Reading mutants of a minibinder against polyketide cyclase

The target is a bacterial polyketide cyclase: MAITRVEASVEVSAPVTEVFAYASDWRRWEEWWQGVSSFRPTTEITRGTGTRYAYKAWIAGVTMNLETEIHDFVENVGWKGVVTKGPPHRTQWVFEARGATTRLTYILEYSLPVPLLGPLLDSLLMRPGWQRMLERSLQNLKTHFDGQGRSQPTEGKATGT

The starting minibinder is: MTLKEILESGLEDLRENRSEALSQMLRVLYRLFRDGGFDDLMEGDSEDEVAEVLDKIEALIDE

Computed backbone of the complex, before any changes:
């Protein structure tokens, strides 16, 4: 069976410590992560390796109920996800400090368990659907930090006529 | 392989590998077909023959 790999990256104008803290906070995931919702921890721990989250995903007209376990969690570096309930897949989040900026990469790997029909469904629906969702989500995350821009009260107080 | 042959192979496989997610994907595929989204994939196939196989797939996933 062929393995599909989908990858997206974004450059975020913020230090890795800030980007990682935001991106790893499950309470903030619905703010930026498009196509997923209803996150709740299903373990007593709610962060780091061994944490599991139940959630819903909607991709290309397909709704999935999922549970994912976090593996290899390293502060300011990344983590991996392995599905424990729902359609099999693996994910990886990679954070790279680049001075005052951060490169964030999300990798998704899966295969559809139907030898000929699976590649057709993947090329027409699932790969493009995941690609668009990941790109939009990473752009939303980037915009969150750009949206922390200045509040500048003096702009409204110009004295010119 | 033609689109009909791929779909016929898929029908055989679905008897062993059905899931809710896969069924939803196939419903989306069926709608794309009805909207003419398969025109580039219909090399040598008749539209009626592909529709027949898709109807069988839909019946299976709706059981």
């Amino acid at each position: 069976m062929a393995i599909t790999r989908v990858e997206a990256s974004v450059e975020v104008s913020a230090p890795v410590t800030e980007v990682f803290a935001y991106a790893s906070d499950w309470r903030r995931w619905e703010e930026w992560w498009q196509g997923v919702s209803s996150f709740r921890p299903t373990t007593e721990i709610t962060r780091g390796t061994g944490t599991r989250y139940a959630y819903k995903a909607w991709i290309a007209g397909v709704t999935m109920n999922l549970e994912t376990e976090i593996h290899d969690f390293v502060e300011n570096v990344g983590w991996k996800g392995v599905v424990t309930k729902g359609p099999p897949h693996r994910t990886q989040w990679v954070f790279e400090a680049r001075g005052a900026t951060t490169r964030l990469t999300y990798i998704l790997e899966y295969s559809l368990p139907v030898p000929l029909l699976g590649p057709l469904l993947d090329s027409l629906l699932m790969r493009p659907g995941w690609q668009r969702m990941l790109e939009r989500s990473l752009q939303n995350l980037k915009t969150h930090f750009d949206g922390q821009g200045r509040s500048q009260p003096t702009e409204g107080k110009a004295t010119g006529t | 392989m033609t689109l009909k042959e791929i779909l016929e192979s898929g029908l055989e496989d679905l008897r062993e590998n059905r899931s809710e997610a896969l069924s939803q994907m196939l419903r989306v595929l069926y709608r794309l077909f009805r909207d003419g989204g398969f025109d580039d994939l219909m090399e040598g196939d008749s539209e009626d023959e592909v529709a027949e196989v898709l109807d069988k797939i839909e019946a299976l996933i709706d059981e």

All structures and outcomes here are computed predictions, and none is an experimental measurement.

What does M1I/S9F do to the starting design? It is predicted to diminish binding sharply. The binder's N-terminal Met1 and first-helix Ser9 both rest against target Leu116, whereas the mutant has no reliable placement. Phenylalanine may crowd that target loop, though either mutation could be responsible.

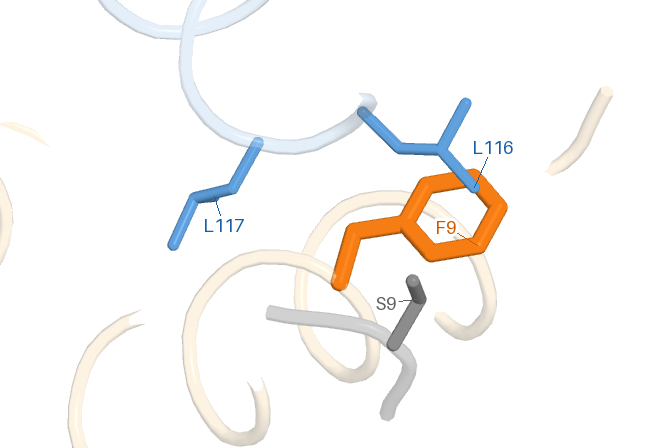
S9F overlaid on the earlier pose near target Leu116 and Leu117, with the old side chain gray, the new one orange and target residues blue. Throughout, dashed lines are the polar contacts of just the one model drawn; some don't hold up in repeat predictions, and the text doesn't count them.

How does G10Y/A21V/Q24M fare? It is a far poorer predicted binder, with no dependable pose. Originally, binder Gly10 grazes target Val114 and Leu117, while second-helix Ala21 grazes target Val62, Met64 and Pro87. Binder Gln24 lies against target strand residues Val62 and Thr63 and hydrogen-bonds to the Thr63 backbone. Methionine lacks glutamine's polar amide, and tyrosine may not fit where glycine does.

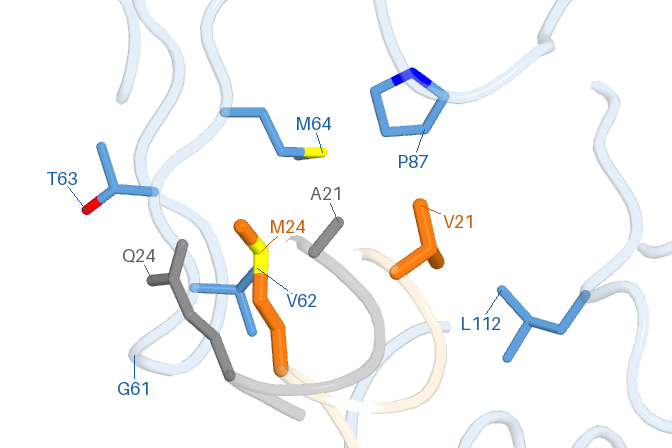
Q24M and A21V overlaid on the earlier pose beside target Val62, Thr63, Met64 and Pro87.

And A21V/S46D/D48E? The combination is predicted to be harmless but no better, so it is not kept. Binder Val21 reaches target Met64 and Pro87, while binder positions 46 and 48 make no lasting target contact. This suggests that G10Y or Q24M caused the previous decline.

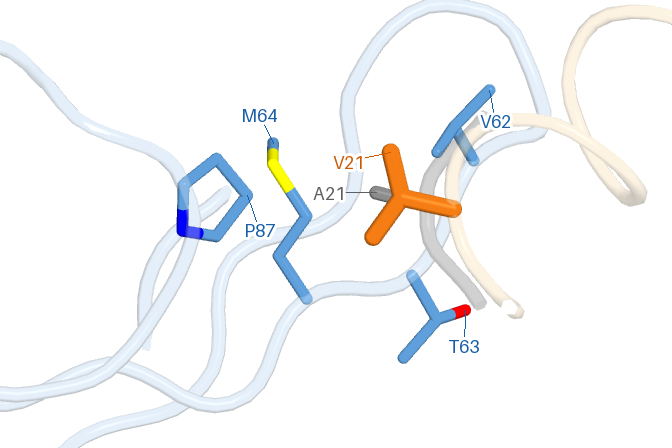
A21V beside target Val62, Met64 and Pro87.

What happens with Q24N/M25L? The modelled interaction gets much weaker, and the pose becomes uncertain. Binder Met25, in the second helix, originally spans target Val62, Leu112, Leu121 and Met126. Branched leucine may fit that hydrophobic cluster less well, and the shorter asparagine may misplace the amide that bonded to target Thr63.

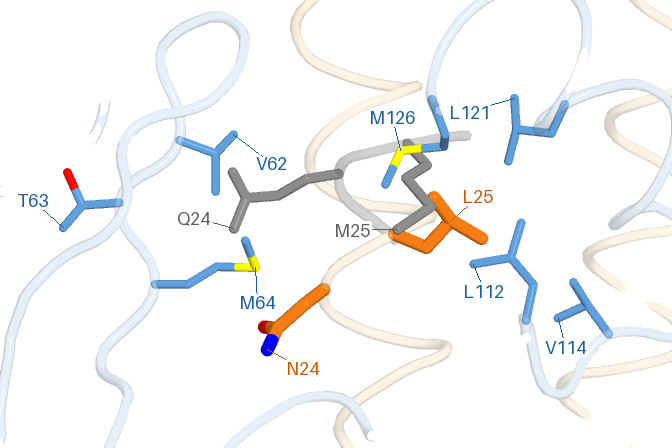
M25L and Q24N near target Val62, Thr63, Leu112, Leu121 and Met126.

Where does I6R/N17V lead? It is computed to be strongly unfavorable, without a trustworthy placement. Binder Ile6 had leaned on target Leu116 and Leu120, and binder loop residue Asn17 had hydrogen-bonded to the backbone of target Pro113. A charge among the leucines, or valine's inability to make a side-chain hydrogen bond, could explain the loss.

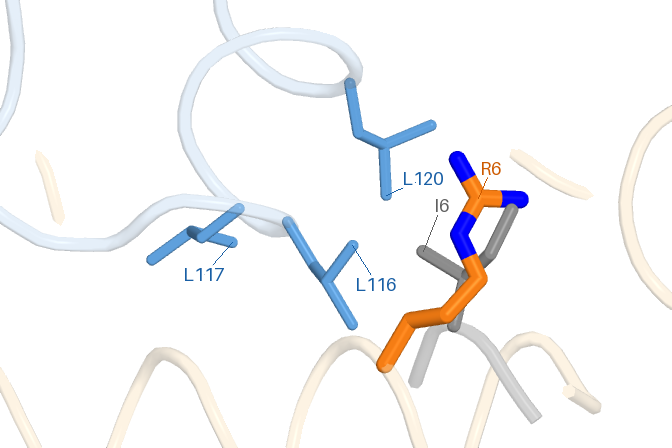
I6R near target Leu116, Leu117 and Leu120.

What about A21I/L54F/L60V? It is predicted to boost binding and becomes the current lead. Binder Ile21 settles against target Met64 and Pro87, Ile6 adds target Leu117, and Leu29 adds target Leu124 and Leu125, although Leu26 loses target Leu121. Binder positions 54 and 60, in the fourth helix, have no persistent target contact. Isoleucine may fill the hydrophobic patch more fully than valine, but the other mutations could contribute indirectly.

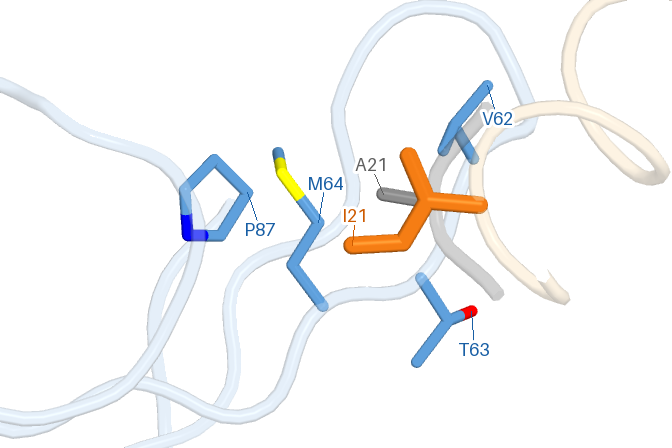
A21I beside target Val62, Met64 and Pro87.

How does adding D13E/F38L change things? This mutant is a better predicted binder and takes over as the current lead. Binder Glu13 meets target Val114, as aspartate did. Third-helix Leu38 only brushes target Leu124, where phenylalanine sat firmly, and binder Leu29 gives up its two new contacts. The contacts do not explain the gain.

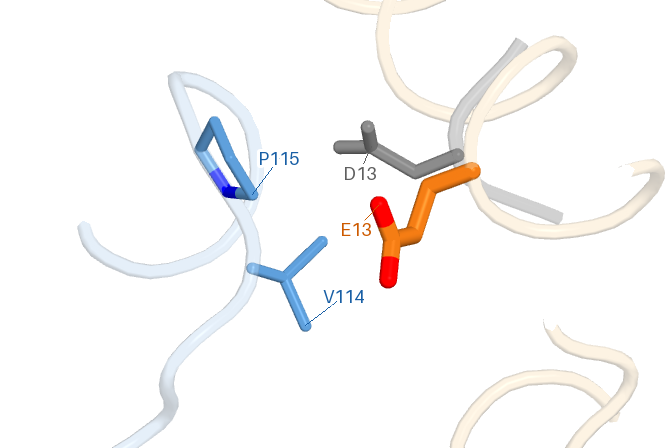
D13E beside target Val114 and Pro115.

What is the effect of M1W/M25E? It is predicted to be very harmful, leaving no credible pose. In the current lead, binder Met1 touches target Leu116, and Met25 nestles among target Val62, Leu121 and Met126. Burying a carboxylate there is probably costly, though the bulky tryptophan may share the blame.

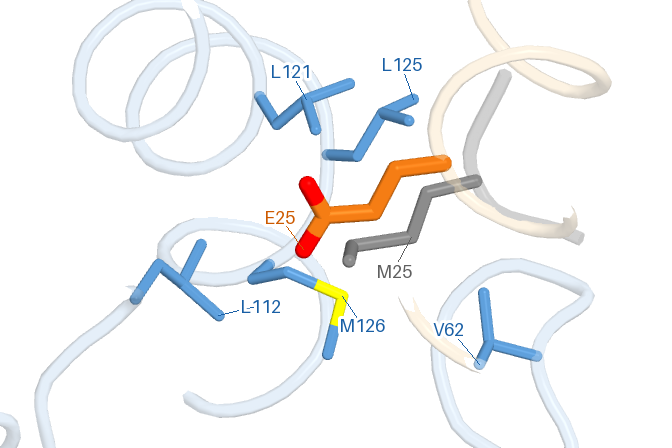
M25E overlaid on the earlier pose among target Val62, Leu121 and Met126.

How does S9I/Q24V compare? Predicted binding falls steeply. Binder Ile9 keeps target Leu116 and adds Leu117, but Val24 holds only target Val62, losing Thr63 and its hydrogen bond. Binder Glu13 gains a bond to the backbone of target Leu116, while Met1, Ile21 and Leu26 each lose a contact. Extra contact with the target loop apparently cannot offset a looser hold on the strand.

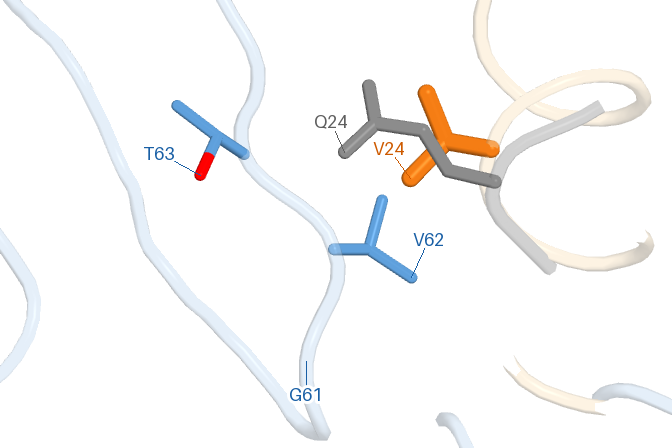
Q24V beside target Gly61, Val62 and Thr63.

What comes of L3P/G10S/L22Q? The result is a much poorer predicted binder that cannot be placed reliably. Beforehand, these binder residues only skim the target: Leu3 at Leu120, Gly10 at Leu117, and Leu22 at Val114, Leu117 and Leu121. Proline may disturb the first helix, and the two polar replacements may suit their nonpolar surroundings poorly.

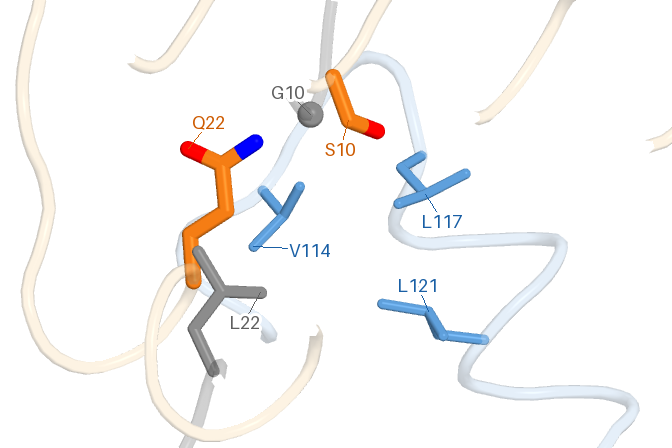
L22Q and G10S near target Val114, Leu117 and Leu121.

And L7T/E13R/L29E? It is computed to be highly unfavorable, with no settled pose. In the current lead, binder Leu7 grazes target Leu117, Glu13 meets target Val114, and Leu29 presses on target Leu121. Glutamate facing that leucine is a plausible cause, although the charge reversal and the smaller threonine cannot be excluded.

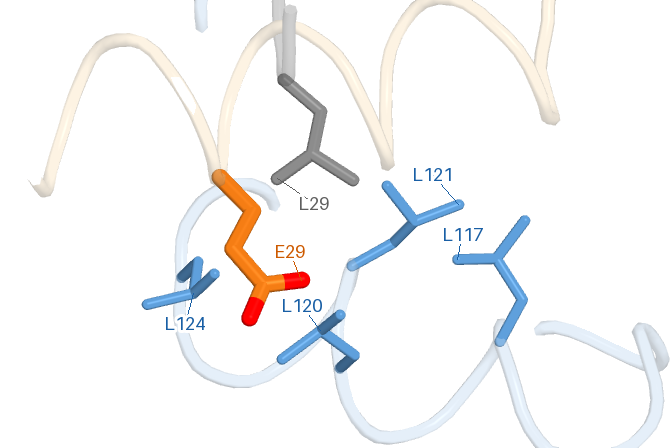
L29E overlaid on the earlier pose near target Leu120, Leu121 and Leu124.

What does I6V/Q24S bring? The modelled interaction gets weaker. Binder Val6 keeps target Leu117 and adds Leu116. Binder Ser24 retains target Val62 and the hydrogen bond to the Thr63 backbone, but no longer lies against Thr63. Keeping the bond may explain why the decline is milder than with S9I/Q24V, while glutamine's length may matter too.

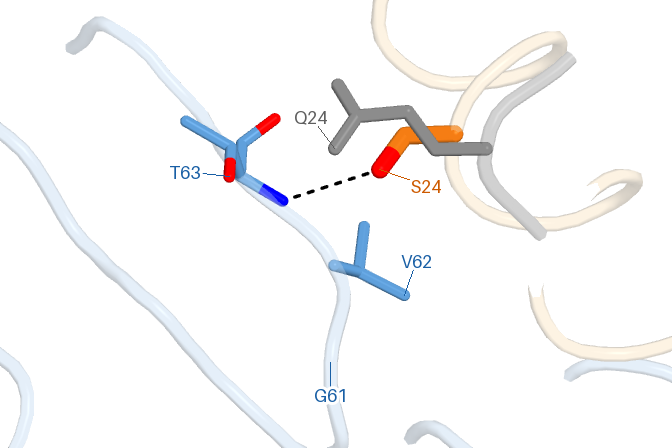
Q24S beside target Gly61, Val62 and Thr63.

How does Q24F/L41Y turn out? It is predicted to diminish binding greatly, and its placement is unresolved. A phenylalanine side chain cannot reproduce binder Gln24's hydrogen bond to target Thr63. Tyrosine may also be too large where the binder's third-helix Leu41 lightly touched target Leu120 and Leu124.

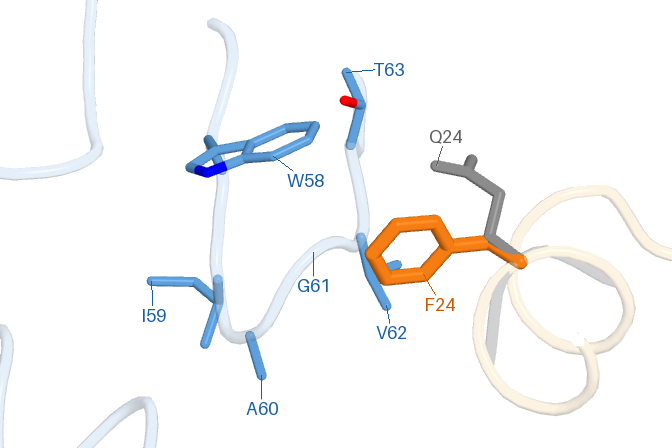
Q24F overlaid on the earlier pose near target Trp58, Gly61, Val62 and Thr63.

What follows from L7Y/L26V/L38E? The combination is predicted to be very harmful. Binder Tyr7 engages target Leu117 and Leu120, Val26 trades target Leu117 for Leu121, and Glu38 loses the faint contact with target Leu124. Binder Glu13 gains loop contacts, but Met1, Ile6 and Ser9 lose their hold on target Leu116 or Leu117, suggesting that the first helix has shifted.

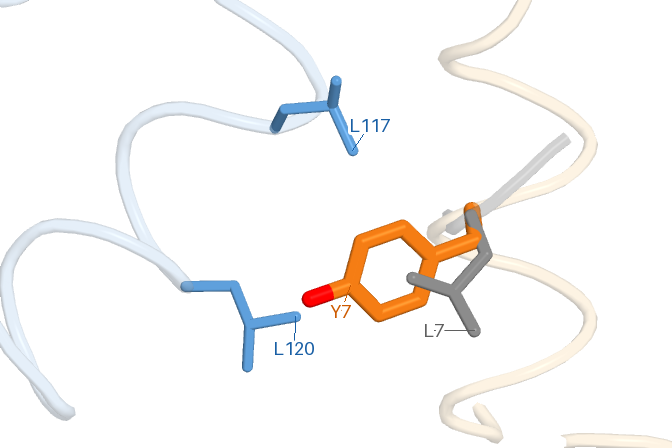
L7Y beside target Leu117 and Leu120.

Where does L7P/S9L stand? It is a far poorer predicted binder, lacking a dependable pose. Binder Leu7 had skimmed target Leu117, and Ser9 had rested on target Leu116. Proline probably disrupts the first helix, and leucine may crowd the target loop.

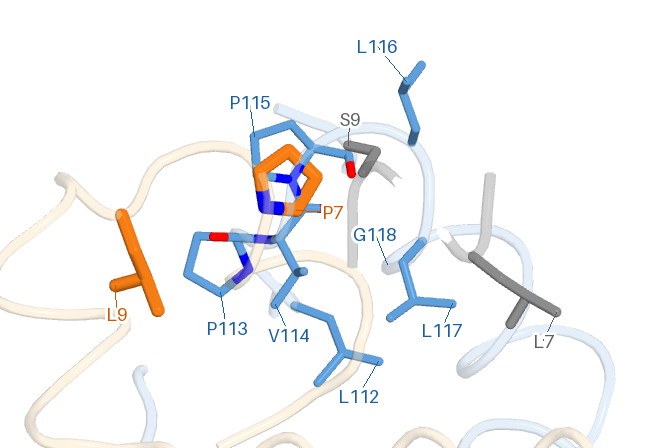
S9L and L7P overlaid on the earlier pose near target Val114, Leu116 and Leu117.

What about G10A/L41I? The modelled interaction gets much weaker. Binder Ala10 and Ile41 turn glancing contacts into firmer ones, with target Leu117 and Leu120 respectively, while binder Glu13 loses target Val114. Alanine's added methyl may nudge the first helix out of position, but the two mutations are not separated.

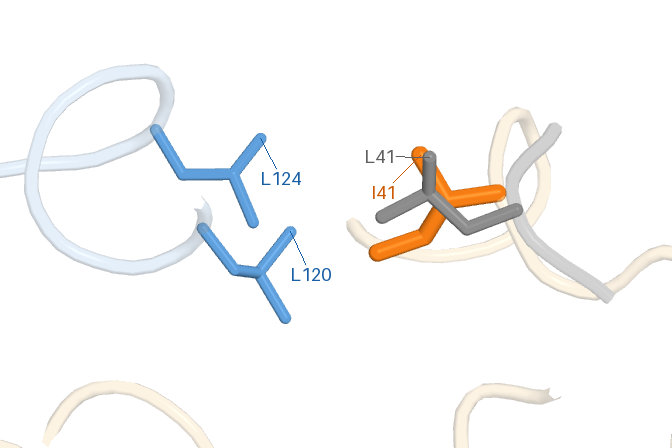
L41I beside target Leu120 and Leu124.

The best design overall, a far better predicted binder than the start, carries D13E/A21I/F38L/L54F/L60V: MTLKEILESGLEELRENRSEILSQMLRVLYRLFRDGGLDDLMEGDSEDEVAEVFDKIEAVIDE

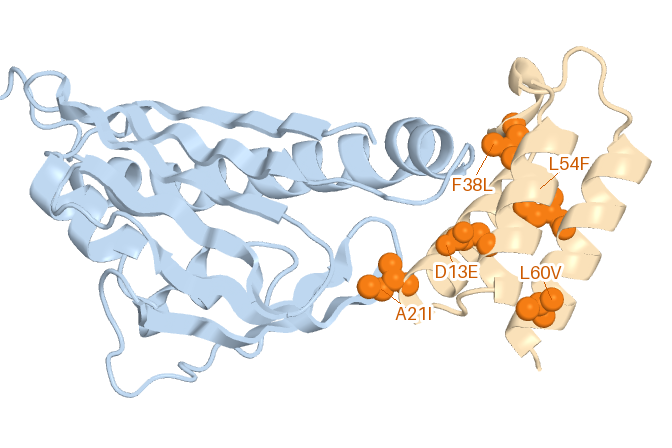
The final complex, with the target pale blue, the binder pale orange and side chains that differ from the start as orange spheres.

The predictions favor a largely hydrophobic binder face with a polar anchor. On the second helix, that means Ile21 against target Met64 and Pro87, flexible Met25 among target Val62, Leu121 and Met126, and aliphatic Leu26, Val28 and Leu29 along the target's leucine-rich helix. Binder Gln24 supplies the hydrogen bond to the backbone of target Thr63, and every mutant replacing it is a poorer predicted binder. Along target Val114, Leu116 and Leu117, the favored binder has nonpolar Met1 and Ile6, small Ser9 and Gly10, and the long side chain of Glu13.

The predictions disfavor mutants with charges at binder positions 6, 25, 29 or 38, larger residues at 9 or 10, or proline in the first helix. Because every mutant combines mutations, these preferences for individual positions remain inferences.